Mutating a minibinder against a reverse transcriptase RNase H-like domain-containing protein

The target is a reverse transcriptase RNase H-like domain-containing protein: MSSPVLIAPDFEKQFKLAVDASDNGIGAVLLQADEHGVDHPVCYYSKKFDKHQKNYSTIEKETLALILGLQHFDVYLGTTSFPITVYTDHNPLTFLSKMKNKNQRLMRWSLFLQSYNVDIKHIKGEDNVVPDSLSRI

The starting minibinder is: NEEEIRRNERTLRRMRRRIVRMVNRMIEYKPSQGSEAYVEAMRRLVEAYRALRARVERMKRELAAQ

Every structure and binding outcome here comes from computation, and none has been measured.

The first variant carries R16->M and V20->F in helix 1. Binder R16 forms a salt bridge with target D74 and hydrogen bonds with S115 and Y116, while binder V20 rests against D74. Is this a worse predicted binder than the starting design?

Result: No, it is predicted to bind far better, and becomes the baseline. M16 keeps only a contact with target Y116, but F20 spreads across target Q71, D74 and F112, and binder I27 gains contacts too. Broader packing may explain the gain.

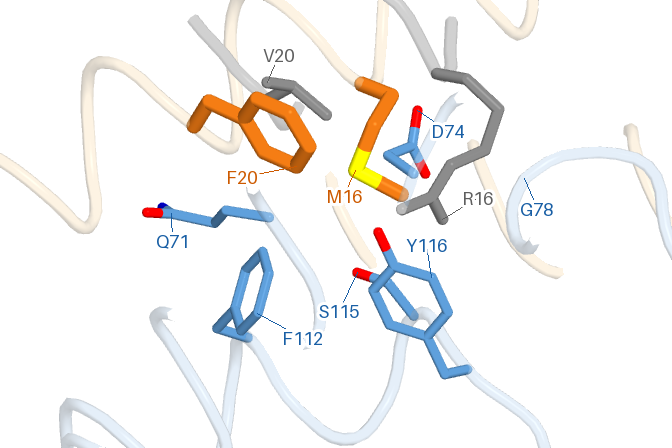
R16->M and V20->F near target D74, F112 and Y116, with old side chains gray, new ones orange and target residues blue. Each close-up shows one of several predicted models, with close polar atoms joined by dashes; the discussion ignores those that don't recur across predictions.

Binder M26 in helix 1 lies against target R108, and binder R50 in helix 2 hydrogen-bonds to the backbone of target Q114. Is M26->I with R50->A harmful or helpful?

Result: Very harmful, the prediction suggests, so the baseline stands. No reliable complex emerges. Branching at 26 or the removal of arginine's hydrogen bond could be responsible.

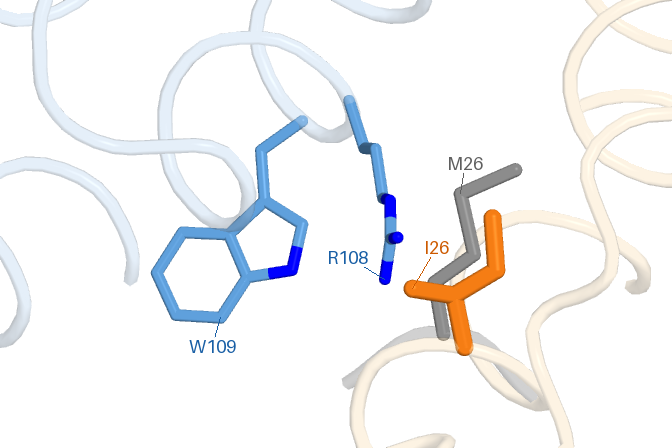
M26->I overlaid on the baseline pose, beside target R108 and W109.

In helix 1, binder V23 touches target F112, a turn from M26 on target R108. What happens to binding with V23->I and M26->L?

Result: Predicted binding drops sharply, and neither mutation is kept. The binder's placement is uncertain. Both swaps preserve hydrophobicity, so shape may matter here.

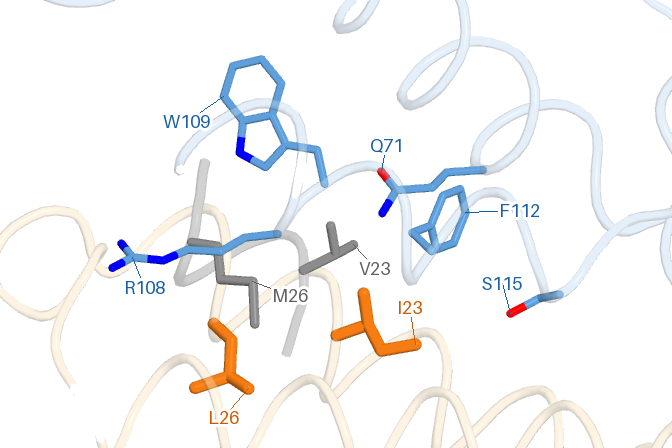
V23->I and M26->L overlaid on the baseline pose, near target R108, W109 and F112.

Binder I27 sits against target L64 and W109 and makes a backbone hydrogen bond to Y56, which the binder's loop residue Y29 only grazes. Does the variant with I27->V and Y29->K bind more tightly in the model?

Result: No, it is predicted to bind less tightly, and is set aside. V27 keeps the same partners, K29 finds no lasting one, and binder G34 loses its backbone hydrogen bond to target R108. The loop may be less well anchored.

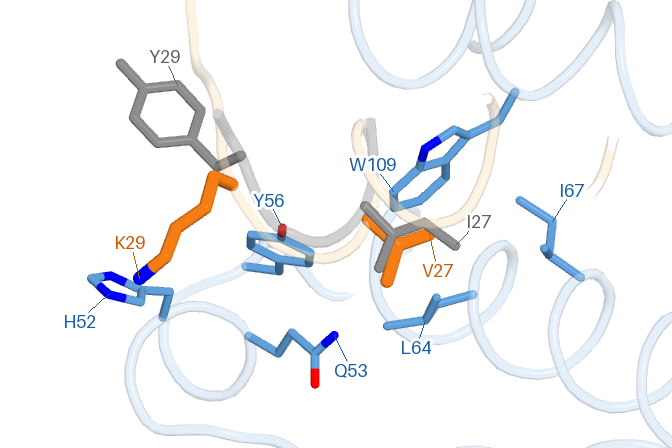
I27->V and Y29->K with target Y56, L64 and W109.

Binder M16 touches target Y116, and binder Y49 in helix 2 touches target S115. Is predicted binding worse after M16->R and Y49->F?

Result: No, it is predicted to be about the same, and the baseline stays. R16 regains its salt bridge to target D74 and hydrogen bonds to S115, which F49 still touches. The cost of taking a charge out of water may offset those bonds. This also hints that V20->F drove the earlier gain.

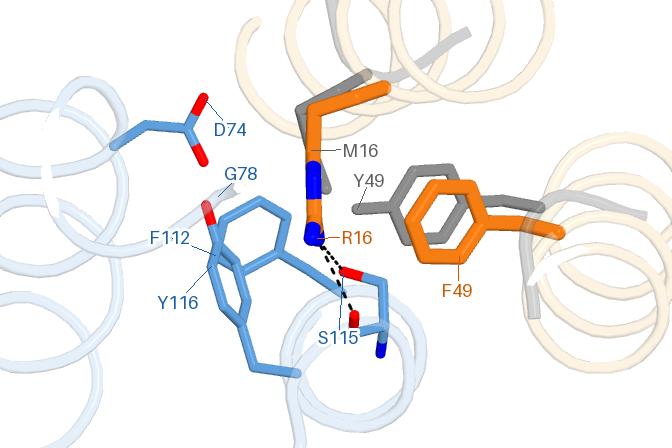
M16->R and Y49->F with target D74, S115 and Y116.

Binder F20 covers target Q71, D74 and F112, while binder I27 meets target Y56, L64 and W109. Is F20->M with I27->S harmful or helpful?

Result: Helpful, by prediction, and this becomes the baseline. M20 keeps Q71 and D74, while S27 has no stable contact. Binder V23 now reaches target R108 and W109, and binder Y38 reaches R108. A small resettling of the helices may outweigh the lost packing.

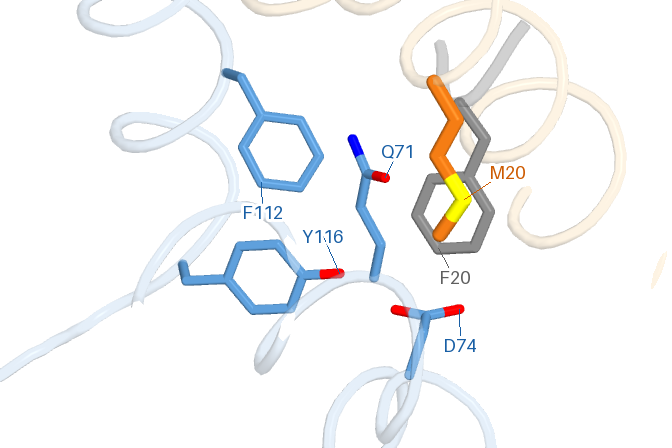
F20->M with target Q71, D74 and F112.

Binder M20 lies on target Q71 and D74, and G34 in the binder's loop has no regular partner. What happens to binding with M20->F and G34->I?

Result: It is expected to fall steeply, so the baseline holds. F20 adds target F112, and I34 leans on target R108. Binder S27 and P31 gain contacts, but V23 and Y38 lose those they had just acquired, possibly a poor exchange.

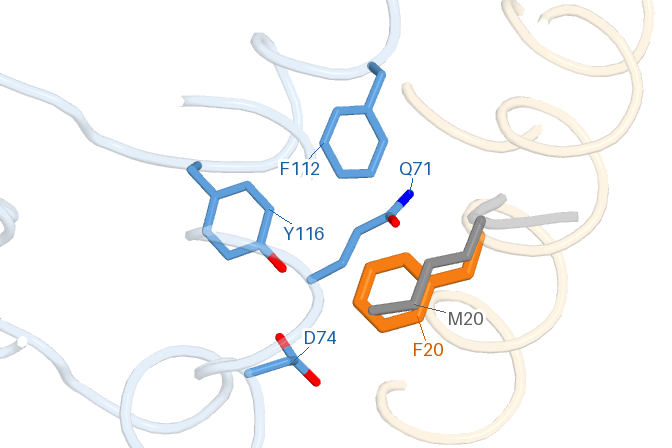
M20->F with target Q71, D74 and F112.

On helix 2, binder V46 meets target L111 and Q114, and binder Y49 meets target S115. Do V46->W and Y49->L give tighter modelled binding?

Result: No, modelled binding is far weaker, and both are dropped. There is no dependable pose to inspect, but tryptophan may be too bulky for the space valine fills.

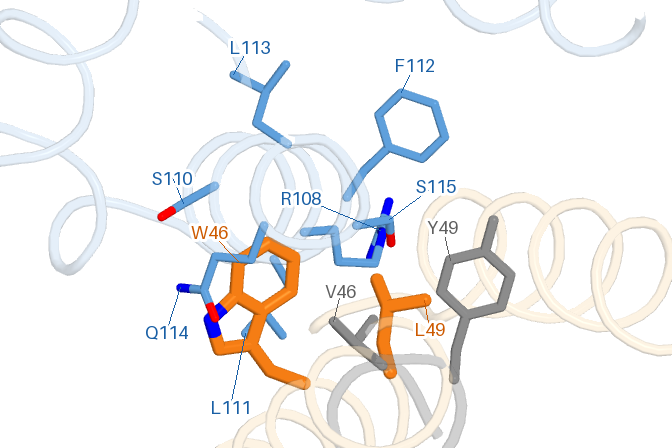
V46->W and Y49->L overlaid on the baseline pose, near target L111, Q114 and S115.

The binder's loop residue K30 makes no lasting contact, while M20 touches target Q71 and D74. Is the design a worse predicted binder after M20->F and K30->P?

Result: No, it is computed to bind about as well, and the baseline is unchanged. F20 again reaches target F112, and P30 stays unengaged. Unless the effects cancel, methionine and phenylalanine both seem to fit position 20.

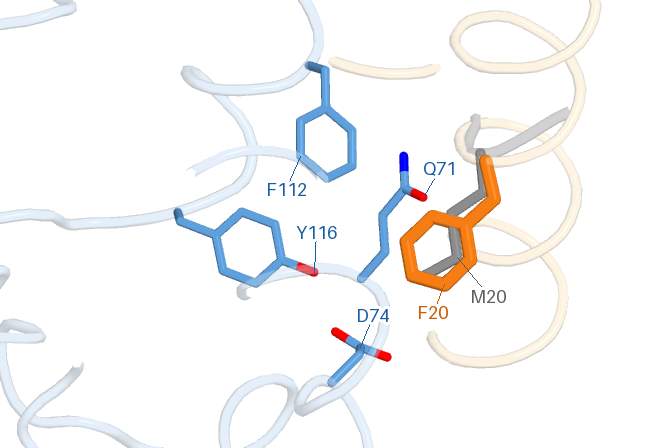
M20->F beside target Q71, D74, F112 and Y116.

Binder M42 in helix 2 nestles among target R108, L111 and F112, with binder V46 on target L111 and Q114. Is M42->W with V46->S harmful or helpful?

Result: Severely harmful in the prediction, and neither is retained. The model cannot place the binder reliably. A rigid tryptophan could crowd the site, while serine offers less nonpolar surface than valine.

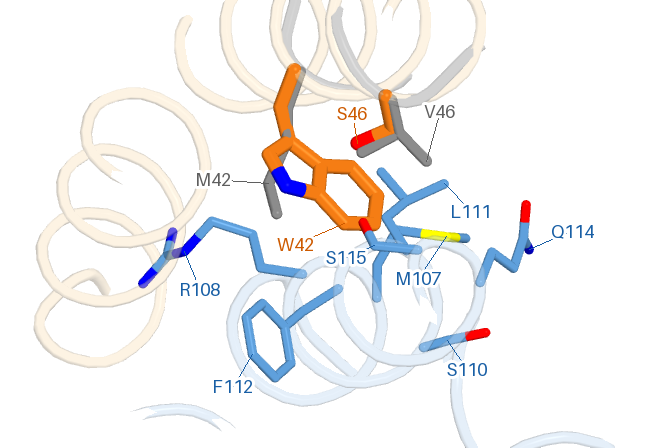
M42->W and V46->S overlaid on the baseline pose, near target L111, F112 and Q114.

Binder I19 in helix 1 presses against target F112, and binder E57 in helix 2 touches target S81. What happens to binding with I19->E and E57->T?

Result: Computed binding goes far down, leaving the baseline in place. No trustworthy pose is found. Putting a charge against the nonpolar F112 ring is a plausible cause, though E57->T may contribute.

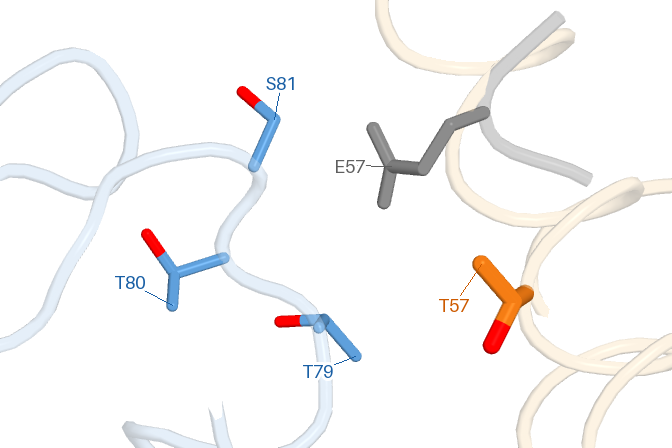
E57->T overlaid on the baseline pose, beside target T79, T80 and S81.

Binder M42 contacts target R108, L111 and F112, whereas K60, farther along helix 2, just brushes target T79. Do M42->L and K60->V tighten predicted binding?

Result: No, it is predicted to be much looser, and the pair is discarded. The bound arrangement is unresolved. Branched leucine may lack methionine's reach and flexibility, or valine may weaken the helix.

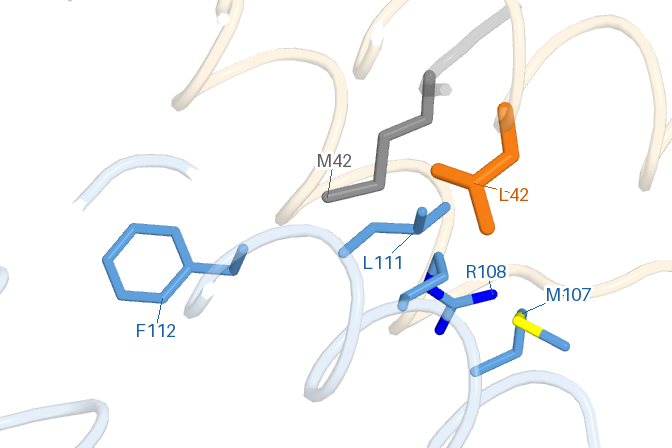
M42->L overlaid on the baseline pose, near target R108, L111 and F112.

Binder M16 rests on target Y116, and binder M20 on target Q71 and D74. Is predicted binding worse after M16->Q and M20->F?

Result: Yes, far worse in the model, so the baseline remains. Q16 leaves Y116 to hydrogen-bond with D74, F20 adds target F112, and binder R53 loses its bond to the backbone of target L77. Since M20->F was tolerated alongside K30->P, suspicion falls on glutamine and its lost Y116 packing.

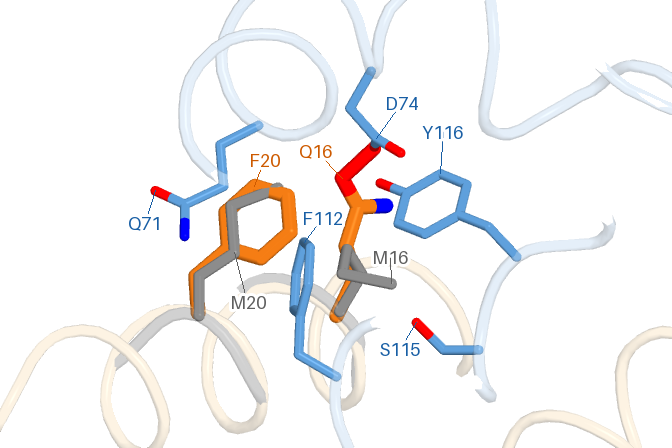
M16->Q and M20->F with target D74, F112 and Y116.

Binder V23 sits among target R108, W109 and F112, and binder R50 bonds to the backbone of target Q114. Is V23->R with R50->L harmful or helpful?

Result: Strongly harmful, as modelled, and neither carries forward. No convincing complex forms. Arginine at 23 would bring bulk and positive charge close to R108, and leucine cannot supply R50's hydrogen bond, so either could be at fault.

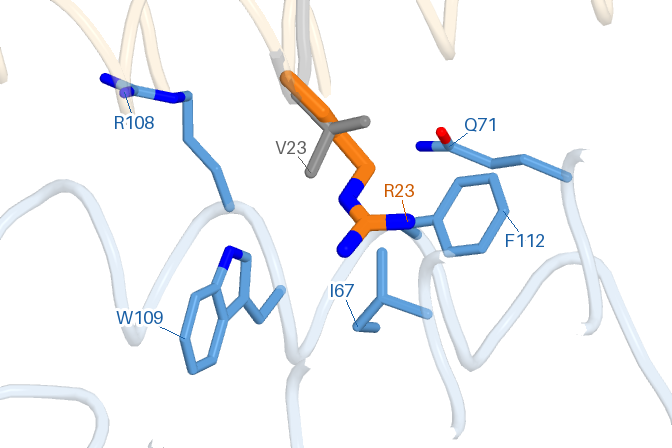
V23->R overlaid on the baseline pose, among target R108, W109 and F112.

Binder I19 contacts target F112, and binder K60 skims target T79. What happens to binding with I19->F and K60->V?

Result: It is predicted to plunge, and the baseline is kept. The pose is too uncertain to read. The larger ring may crowd F112, but K60->V has already appeared in another heavy loss and cannot be cleared.

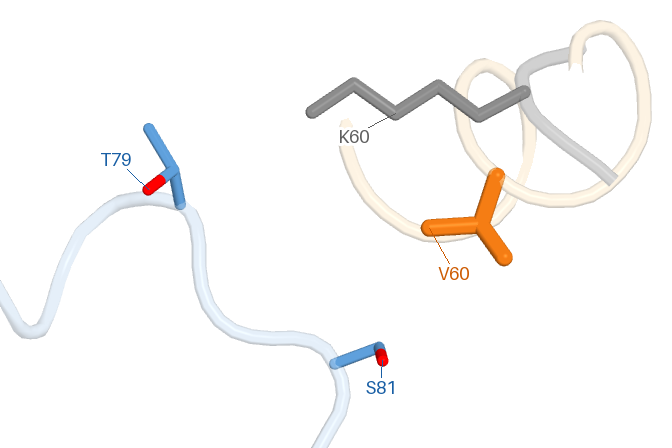
K60->V overlaid on the baseline pose, near target T79 and S81.

In this baseline, binder M26 only grazes target R108, and binder E57 lies against target S81. Does the variant with M26->L and E57->N bind more tightly in the model?

Result: No, it is expected to bind far less tightly, and is dropped. As with the earlier replacements of M26, no reliable pose emerges. That pattern suggests methionine matters, although its faint contact does not explain why, and each replacement came with another mutation.

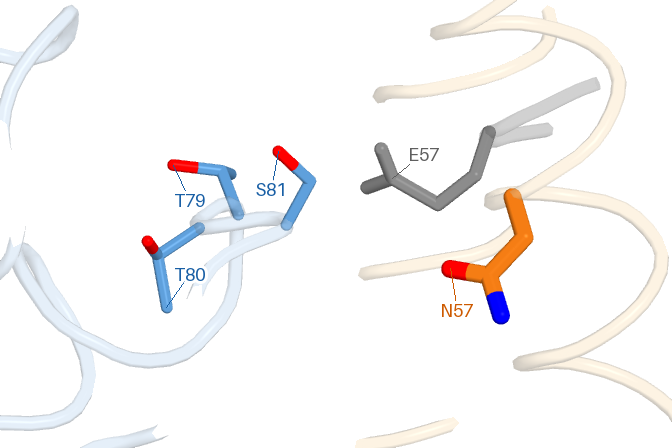
E57->N overlaid on the baseline pose, beside target T79, T80 and S81.

Neither S27 in the binder's helix 1 nor G34 in its loop holds a stable target contact. Is predicted binding worse after S27->I and G34->I?

Result: No, it is predicted to be better, and this variant becomes the baseline. I27 packs against target L64 and W109 and makes a backbone hydrogen bond to Y56. Binder I34 and M26 make backbone hydrogen bonds to target R108 and W109 respectively, and binder P31 settles on target Q104 and R105. Each isoleucine has also appeared on the losing side of a comparison, so the benefit may depend on their seating the helix end and loop together.

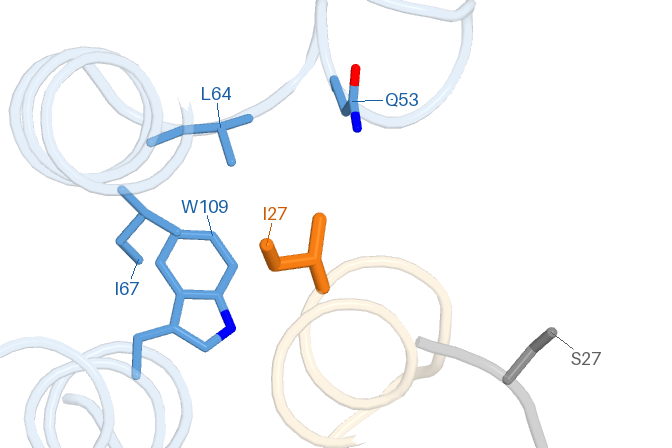
S27->I near target L64, I67 and W109, with the previous binder overlaid on the new pose.

Binder P31 touches target Q104 and R105 and makes a backbone hydrogen bond to R108, while binder M20 stays on target Q71 and D74. Is M20->F with P31->L harmful or helpful?

Result: Harmful, according to the prediction, so neither is adopted. F20 adds target F112 and L31 adds packing against R108, but hydrogen bonds from binder M26 to target W109 and binder R53 to target L77 disappear. Proline's rigidity may help hold the loop in shape.

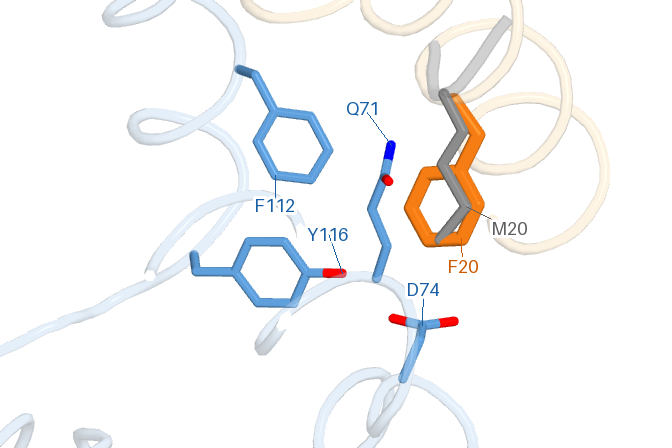
M20->F near target Q71, D74 and F112.

Binder I27 lies against target L64 and W109, and binder K30 lightly brushes target R105. What happens to binding with I27->T and K30->L?

Result: Predicted binding goes down, and the baseline stands. T27 keeps the backbone bond to target Y56 but trades its packing for a hydrogen bond to W109, and L30 has no steady partner. Binder M26, I34 and E36 also lose hydrogen bonds. Threonine may be too small and polar to support this arrangement of the loop.

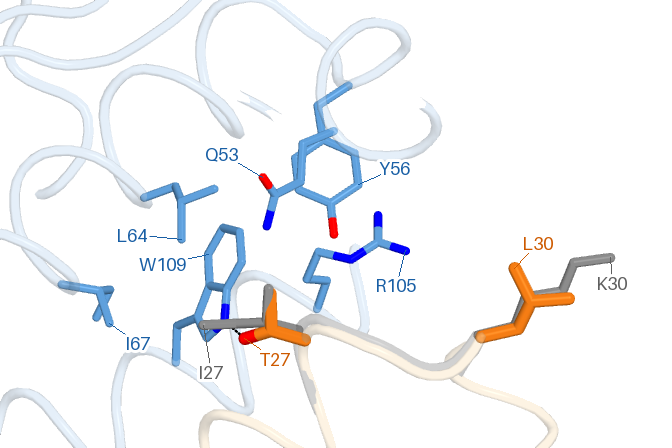
I27->T and K30->L with target Y56, L64, R105 and W109.

The best design overall carries R16->M, V20->M and G34->I, and is predicted to bind far better than the start: NEEEIRRNERTLRRMMRRIMRMVNRMIEYKPSQISEAYVEAMRRLVEAYRALRARVERMKRELAAQ

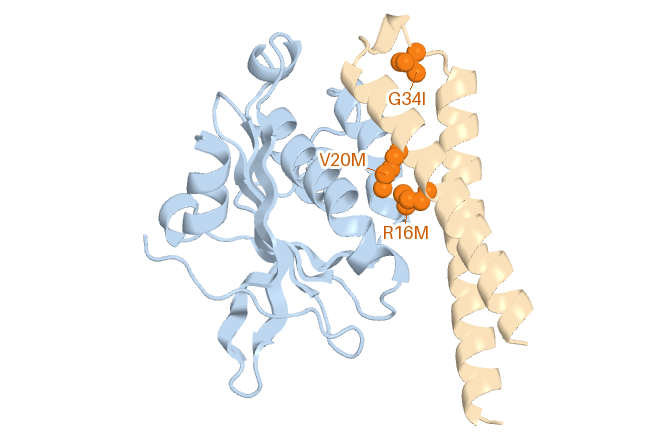
The whole final complex, with the target pale blue, the binder pale orange and side chains that differ from the start as orange spheres.

The predictions favor a hydrophobic face on binder helix 1: I19 and V23 against target F112, M26 beside target R108, and a side chain larger than valine at 20, over target Q71 and D74. Methionine serves there, and phenylalanine can too. At binder position 16, methionine and arginine both maintain contact with target Y116 and appear acceptable. Around the loop, the favored combination is binder I27 on target L64 and W109, with binder P31 and I34 making backbone hydrogen bonds to target R108.

On helix 2, the predictions favor flexible M42 against target L111 and F112 and compact V46 against target Q114. Polar contacts complete the modelled interface: binder N24 bonds to target Q71, binder E36 to target Q104 and R108, and binder R50 and R53 to the target's backbone.

Because the mutations come in pairs, blame for any one is an inference. With that caution, the predictions argue against charge at binder positions 19 and 23, large rings at 19, 42 and 46, glutamine at 16, and even conservative-looking replacements of M26 or M42.